Biochemist: A phenylalanine projects from a helix of our target, a TerB family tellurite resistance protein from Clostridium, into the site where a 65-residue minibinder sits.

The target sequence is: MNIREILKTEDSKLNFLRGLIRLSKIDGNVSDEEKLFFSQTAVQLEMKEESISLLENCWLSDEKIEVEFKTKRESLFFIQQAVQLCAMDGVYHDNEIKEIKLLGNELGLLESSIEKIEIWVEDGLKWQALGEHLLDIEA

The starting binder is: FSLKTIAIYLIALGASAPEAIKFAKDIIELAKKLGKSEEDQKKIIKKKLKEAGIYYKKLREAANQ

Co-folded model of the target and the binder:
């Protein structure tokens, strides 16, 4: 299942990216250089100019970033990708956990659904680590 | 440039989250290896991200064939 099969509209893609940008800002502000780079390369996203401007504003503005999706499938997919993004760098911080749960609540998702996704991501990381370990079991 | 910011840009280009994180880590590692200054490292990151944009564009075009 890929992003294009689940996020079928420009509005869904826009909301998805807005949510990820919100999560990236938890650790601190995005640098002026990162904002400039995004503005200079936004054409590569192959989105409408209006959508690109809204994404640029998400990086630049201090306003609260709110997201919505038309379906729970899209909302659950967003949470799934968000947890992977935050957890796969090896550190899944309390602030990120709190923000992802807040986002899930704002999207109308049950906390138990978010917890199931978190478990699935954690199990996947453990599965990958075990696979790597097994290559060395007879070292 | 942070790992998450680079990864989000790659996701916007069309990568999955796991793919984007792995690619972002590789870009940062390359920039640290080749860049003699913080400015040089930033230039390398920007260059690799622009190259990624071209790559994902080609993948999208091939998928539409």
């Amino acid at each position: 299942m890929n992003i294009r099969e689940i996020l079928k509209t420009e509005d869904s893609k826009l909301n998805f990216l807005r949510g990820l940008i919100r999560l990236s800002k938890i650790d601190g502000n995005v640098s002026d250089e990162e904002k400039l780079f995004f503005s200079q390369t936004a054409v590569q996203l192959e989105m409408k100019e209006e959508s690109i401007s809204l994404l640029e504003n998400c990086w630049l503005s201090d306003e609260k970033i709110e997201v919505e999706f038309k379906t729970k499938r899209e909302s659950l997919f967003f949470i799934q990708q968000a947890v992977q993004l935050c957890a796969m760098d090896g550190v899944y911080h309390d602030n990120e956990i709190k923000e992802i749960k807040l986002l899930g609540n704002e999207l109308g998702l049950l906390e138990s659904s978010i917890e199931k996704i978190e478990i699935w991501v954690e199990d996947g990381l453990k599965w990958q680590a075990l696979g790597e370990h097994l290559l060395d079991i007879e070292a | 440039f942070s790992l998450k910011t680079i990864a989000i840009y790659l996701i916007a280009l069309g990568a999955s989250a796991p793919e984007a994180i792995k690619f972002a880590k590789d870009i940062i590692e390359l920039a640290k290896k080749l860049g003699k200054s913080e400015e040089d490292q930033k230039k390398i990151i920007k260059k690799k991200l622009k190259e990624a944009g071209i790559y994902y564009k080609k993948l999208r075009e091939a998928a539409n064939q």

Structural biologist: That is the target's Phe37, which lies against the binder's first and third helices. All structures and effects on binding here come from computation, not experiment.

Biochemist: In the binder's third helix, Leu49 rests on that ring. What does Leu49Phe do?

Structural biologist: Predicted binding is reduced. The new ring touches target Phe37 and Thr41, but binder Tyr9 loses its hydrogen bonds to target Thr41 and Gln44. The added bulk may disturb its neighbour.

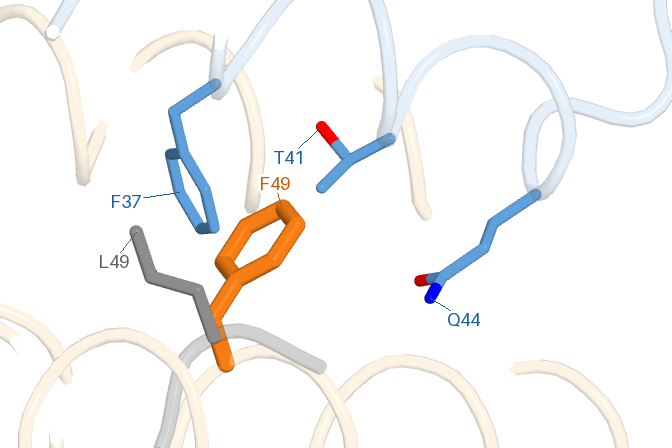
Leu49Phe beside target Phe37, Thr41 and Gln44, with old side chains gray, new ones orange and target residues blue. In every panel, a dashed line is a polar contact in that particular model; the discussion ignores those that don't recur across predictions.

Biochemist: What about Ala17Asp/Lys42Phe/Lys50Arg? Ala17, in the second helix, makes a backbone hydrogen bond to target Gln81. In the third, Lys42 pairs with target Glu33, and Lys50 lies on target Phe37 and Thr41.

Structural biologist: Predicted affinity decreases and the pose shifts. Asp17 hydrogen-bonds to Gln81, Phe42 meets Glu33 and Phe37, and Arg50 finds no lasting partner. Losing the salt bridge may hurt, but the replacements cannot be judged separately.

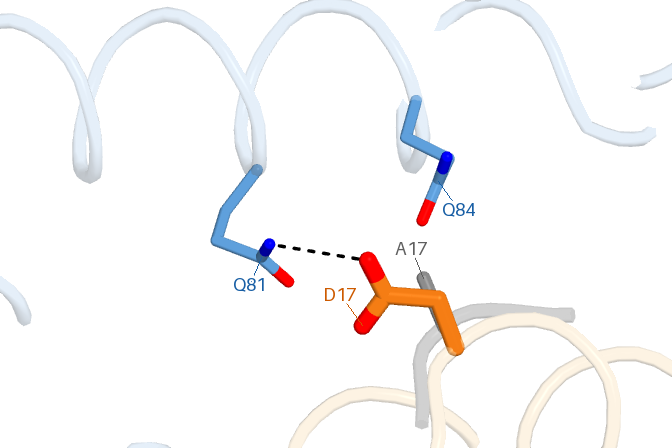
Ala17Asp near target Gln81 and Gln84, with the old binder overlaid on the new pose.

Biochemist: And Ala17Ile alone, at that contact with Gln81?

Structural biologist: It reduces predicted binding. Ile17 touches target Gln81 and Gln84, but the backbone hydrogen bond goes and the binder moves. Space there seems tight.

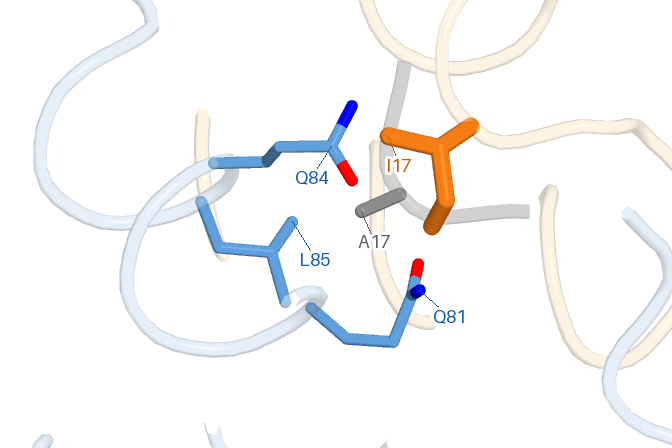
Ala17Ile with target Gln81, Gln84 and Leu85.

Biochemist: Take Lys25Gly/Lys57Val/Ala63Trp. Lys25, in the second helix, hydrogen-bonds to the backbone of target Met88. Lys57 and Ala63, in the third, graze target Glu46 and Arg4, respectively.

Structural biologist: This candidate's predicted affinity decreases. Gly25 and Trp63 hold no stable contact, and Val57 only brushes target Gln44. Glycine removes the hydrogen bond and may loosen the helix, though any of the three could be responsible.

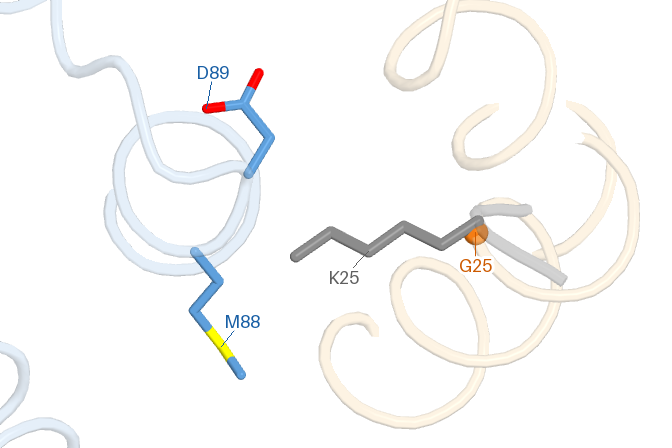
Lys25Gly near target Met88 and Asp89.

Biochemist: How does Lys25Arg fare at that bond to Met88?

Structural biologist: Predicted binding is essentially unchanged. Arginine reaches the same backbone, so either long donor seems to serve. The working design is still the starting sequence.

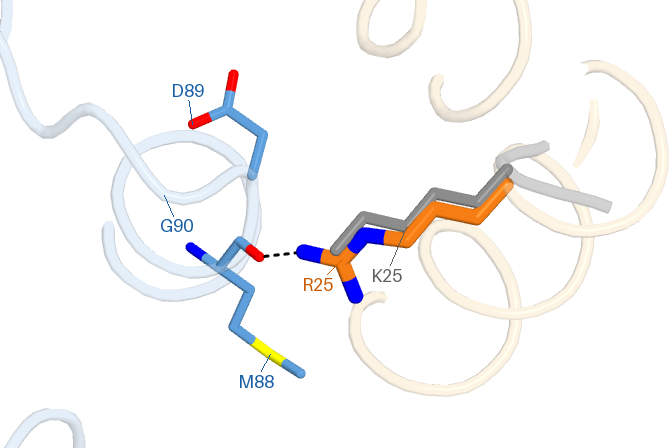
Lys25Arg with target Met88, Asp89 and Gly90.

Biochemist: Lys50 lies across target Phe37 and Thr41. What comes of Lys50Met?

Structural biologist: About the same predicted affinity, so the lysine stays. Methionine only skims target Thr41 and Gln44, suggesting that the lysine's packing contributes little.

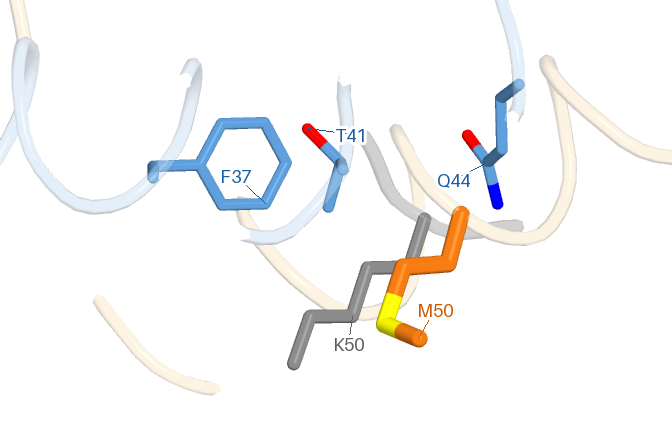
Lys50Met beside target Phe37, Thr41 and Gln44.

Biochemist: Consider Lys4Arg/Ile11Leu/Leu59Lys. In the first helix, Lys4 forms salt bridges with target Asp27, Asp89 and Glu96, while Ile11 touches target Phe16 and Leu20. Leu59, in the third, has no regular partner.

Structural biologist: Predicted binding is improved, and this becomes the working design. In a shifted pose, binder Arg4 pairs with Asp27 and Glu96, Leu11 settles on target Leu85, and Lys59 remains free. Arginine's broad charged group plausibly suits the acidic cluster, but no single replacement can take the credit.

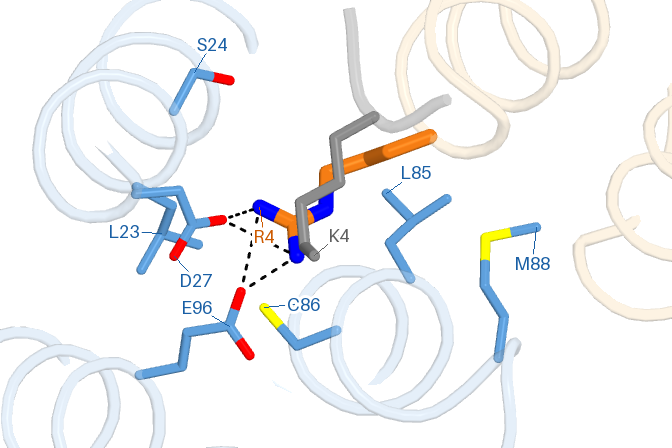
Lys4Arg among target Leu23, Ser24, Asp27, Leu85, Cys86, Met88 and Glu96.

Biochemist: What of Gly14Asn/Ala15Ser/Lys46Ala? In the loop after the first helix, Gly14's backbone hydrogen-bonds to target Asn2, which Ala15 grazes. Lys46, in the third helix, pairs with target Glu33.

Structural biologist: Predicted affinity decreases sharply. The candidate has no reliable placement, so I cannot describe new contacts. The turn may need glycine's flexibility, or the salt bridge may matter, or both.

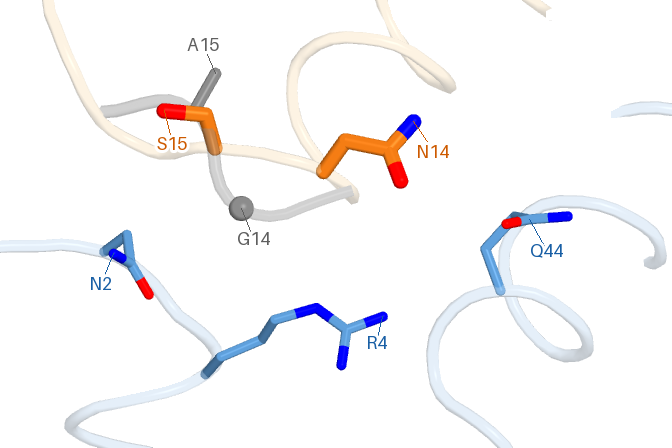
Gly14Asn and Ala15Ser near target Asn2, Arg4 and Gln44, with the variant overlaid on the earlier pose.

Biochemist: Thr5, in the first helix, hydrogen-bonds to target Glu34 and touches Phe37. What happens with Thr5Ile?

Structural biologist: Predicted affinity increases, and the working design takes it up. Ile5 lies against both residues, and binder Arg4 gains contact with target Met88. Nonpolar packing beside the ring appears to be worth more than the hydroxyl's bond.

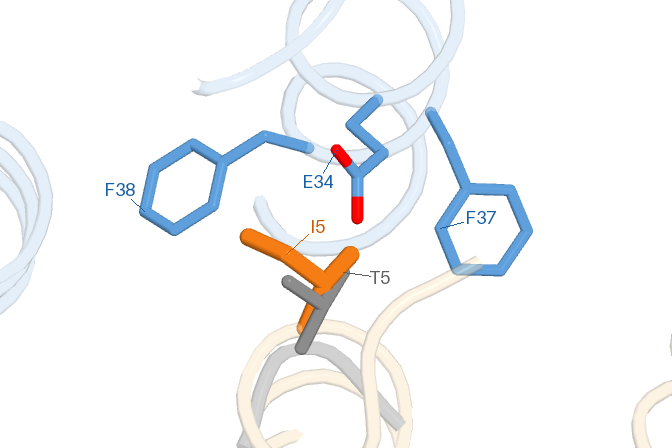
Thr5Ile with target Glu34, Phe37 and Phe38.

Biochemist: And Leu49Ile, where the leucine sits on target Phe37?

Structural biologist: That reduces predicted binding. Isoleucine still touches the ring, while binder Arg4 leaves target Met88. The local contacts offer no explanation, though branching next to the backbone generally suits a helix less well.

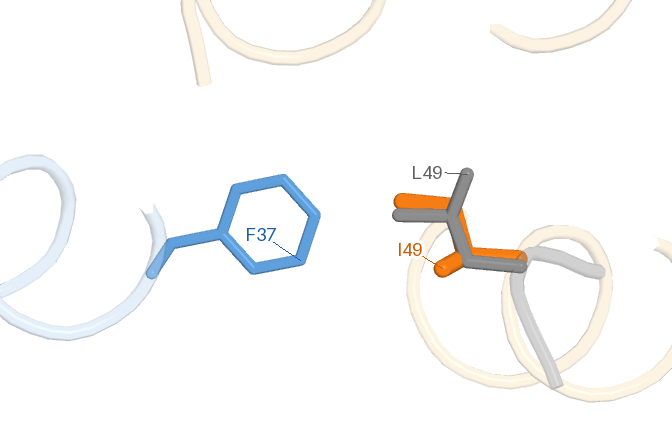
Leu49Ile against target Phe37.

Biochemist: Ala17 now rests on target Gln84. How does Ala17Leu do?

Structural biologist: Predicted affinity decreases. Leu17 reaches target Gln81, Gln84 and Leu85, but binder Ile21 loses Gln84 and binder Arg4 loses Met88. The larger side chain may be wedging the surfaces apart.

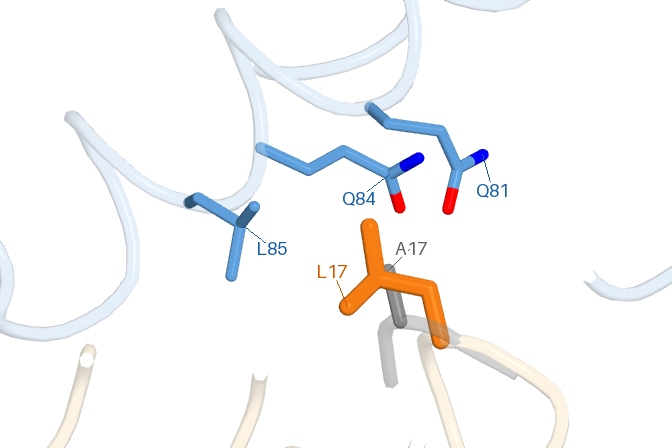
Ala17Leu with target Gln81, Gln84 and Leu85.

Biochemist: At the start of the first helix, Leu3 leans on target Met88. What about Leu3Ala?

Structural biologist: It leaves predicted binding practically unchanged. Alanine hardly reaches Met88, so that contact looks dispensable. The working design keeps leucine.

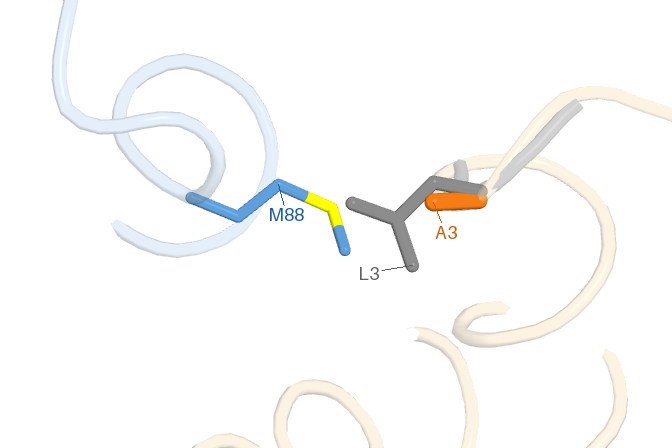
Leu3Ala near target Met88.

Biochemist: And the same shortening further along, Leu11Ala, where the leucine meets target Leu85?

Structural biologist: Predicted binding is greatly reduced. Ala11 touches target Ile3 instead, and new contacts from binder Arg4 to Leu85 do not compensate. Leucine probably fills a hydrophobic space that alanine leaves empty.

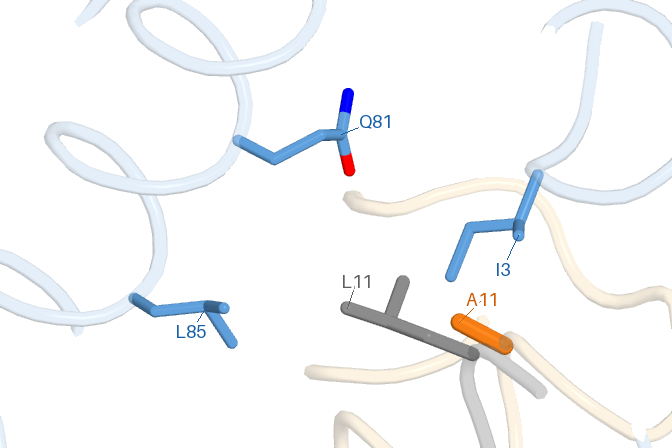
Leu11Ala with target Ile3, Gln81 and Leu85.

Biochemist: Tyr9, also in the first helix, spans target Phe37, Gln40, Thr41 and Gln44, and hydrogen-bonds to Gln44. What does Tyr9Leu give?

Structural biologist: A decrease in predicted affinity, with a shifted pose. Leu9 touches target Phe37 and Phe38 but gives up the polar residues, and binder Ile5 leaves Phe37. This mixed surface seems to suit a ring with a polar tip.

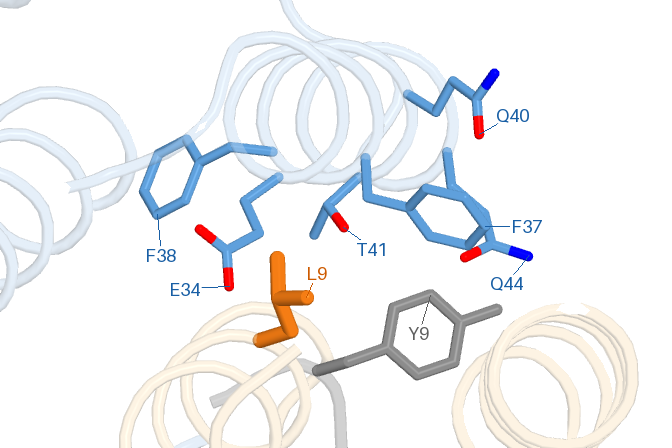
Tyr9Leu among target Glu34, Phe37, Phe38, Gln40, Thr41 and Gln44.

Biochemist: How does Ala17Ile fare in the present working design, with the alanine against target Gln84?

Structural biologist: Predicted binding is reduced here too. Ile17 touches target Gln84 and Leu85, while binder Arg4 and Ile21 lose the same contacts as with leucine. Crowding would fit every replacement tried at this position.

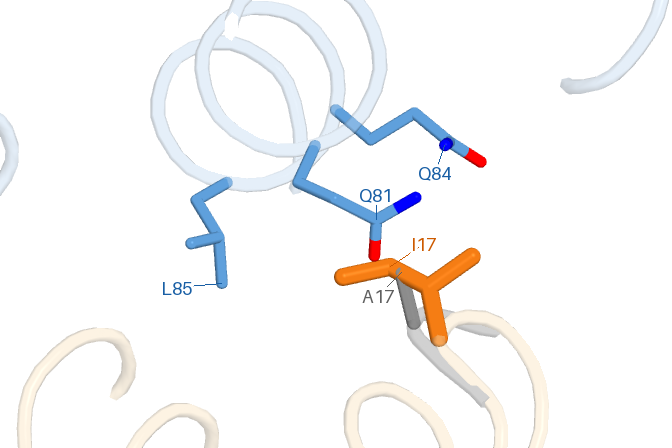
Ala17Ile beside target Gln81, Gln84 and Leu85.

Biochemist: In the loop, Ala15 just brushes target Asn2. What about Ala15Val?

Structural biologist: Predicted binding is improved, so valine joins the working design. It too only brushes Asn2, and binder Ile21 loses target Gln84, so the contacts do not account for the gain. Valine might steady the loop, but that is a guess.

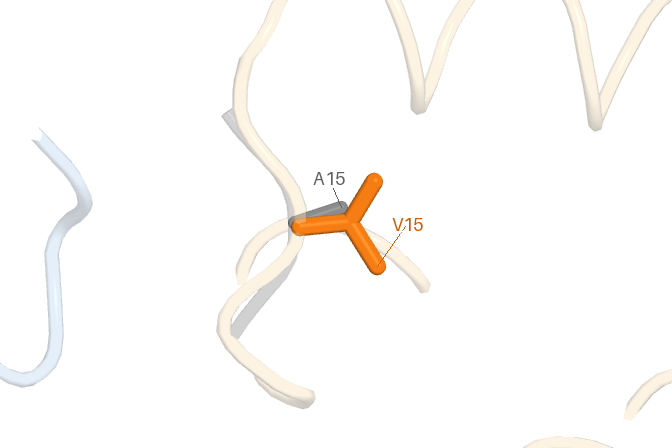
Ala15Val, with no target residue close enough to be drawn.

Biochemist: With that valine present and Leu49 still on target Phe37, what does Leu49Ile do?

Structural biologist: Predicted affinity decreases steeply. Ile49 keeps the ring contact, but the distant salt bridge between binder Arg4 and target Asp27 disappears. Since phenylalanine also fares poorly here, leucine's shape may help seat the whole binder, though the link is unclear.

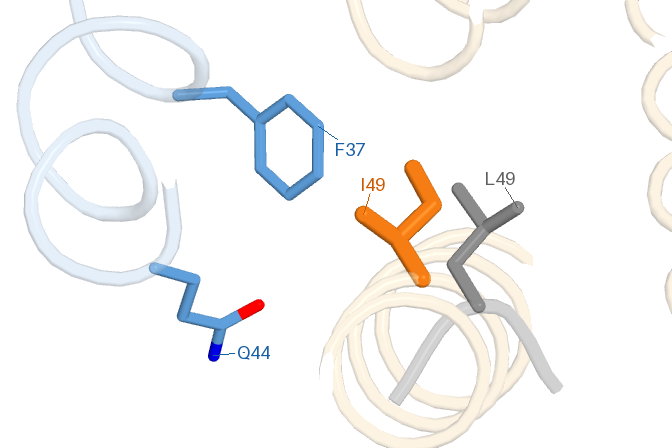
Leu49Ile with target Phe37 and Gln44.

Biochemist: Which design comes out best overall?

Structural biologist: The one carrying Lys4Arg/Thr5Ile/Ile11Leu/Ala15Val/Leu59Lys. Its predicted binding is greatly improved over the start, and its interface is modelled with confidence.

Its sequence is: FSLRIIAIYLLALGVSAPEAIKFAKDIIELAKKLGKSEEDQKKIIKKKLKEAGIYYKKKREAANQ

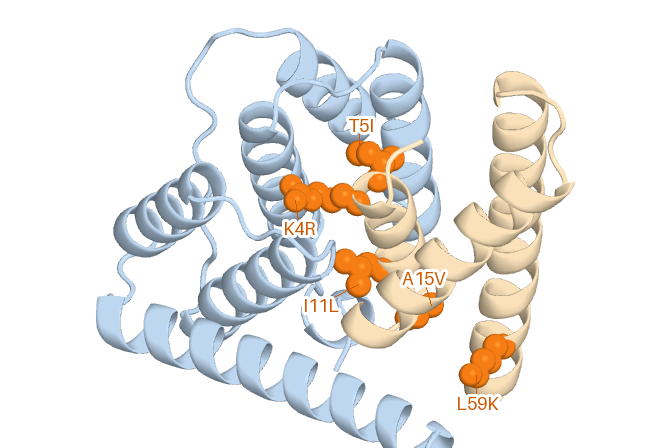
The final complex, with the target pale blue, the binder pale orange and side chains that differ from the start as orange spheres.

Biochemist: So what does this target want from a binder?

Structural biologist: The predictions favor a first helix that carries most of the interface. Binder Arg4 puts a positive charge among target Asp27, Asp89 and Glu96. Ile5 supplies nonpolar packing on target Phe37, Tyr9 spans that ring and Gln44, and Leu11 provides hydrophobic bulk against target Leu85, which binder Ile8 and Ile21 also touch.

Around that core, they favor valine at binder position 15, a small residue at 17 and leucine at 49. Binder Gly14, Lys25, Lys42 and Lys46 make polar contacts that look worth preserving, although they are removed only in combined replacements. Positions 3 and 50 appear tolerant. The changes to avoid are shrinking Leu11, trading Tyr9 for leucine, enlarging Ala17, and putting isoleucine or phenylalanine at 49.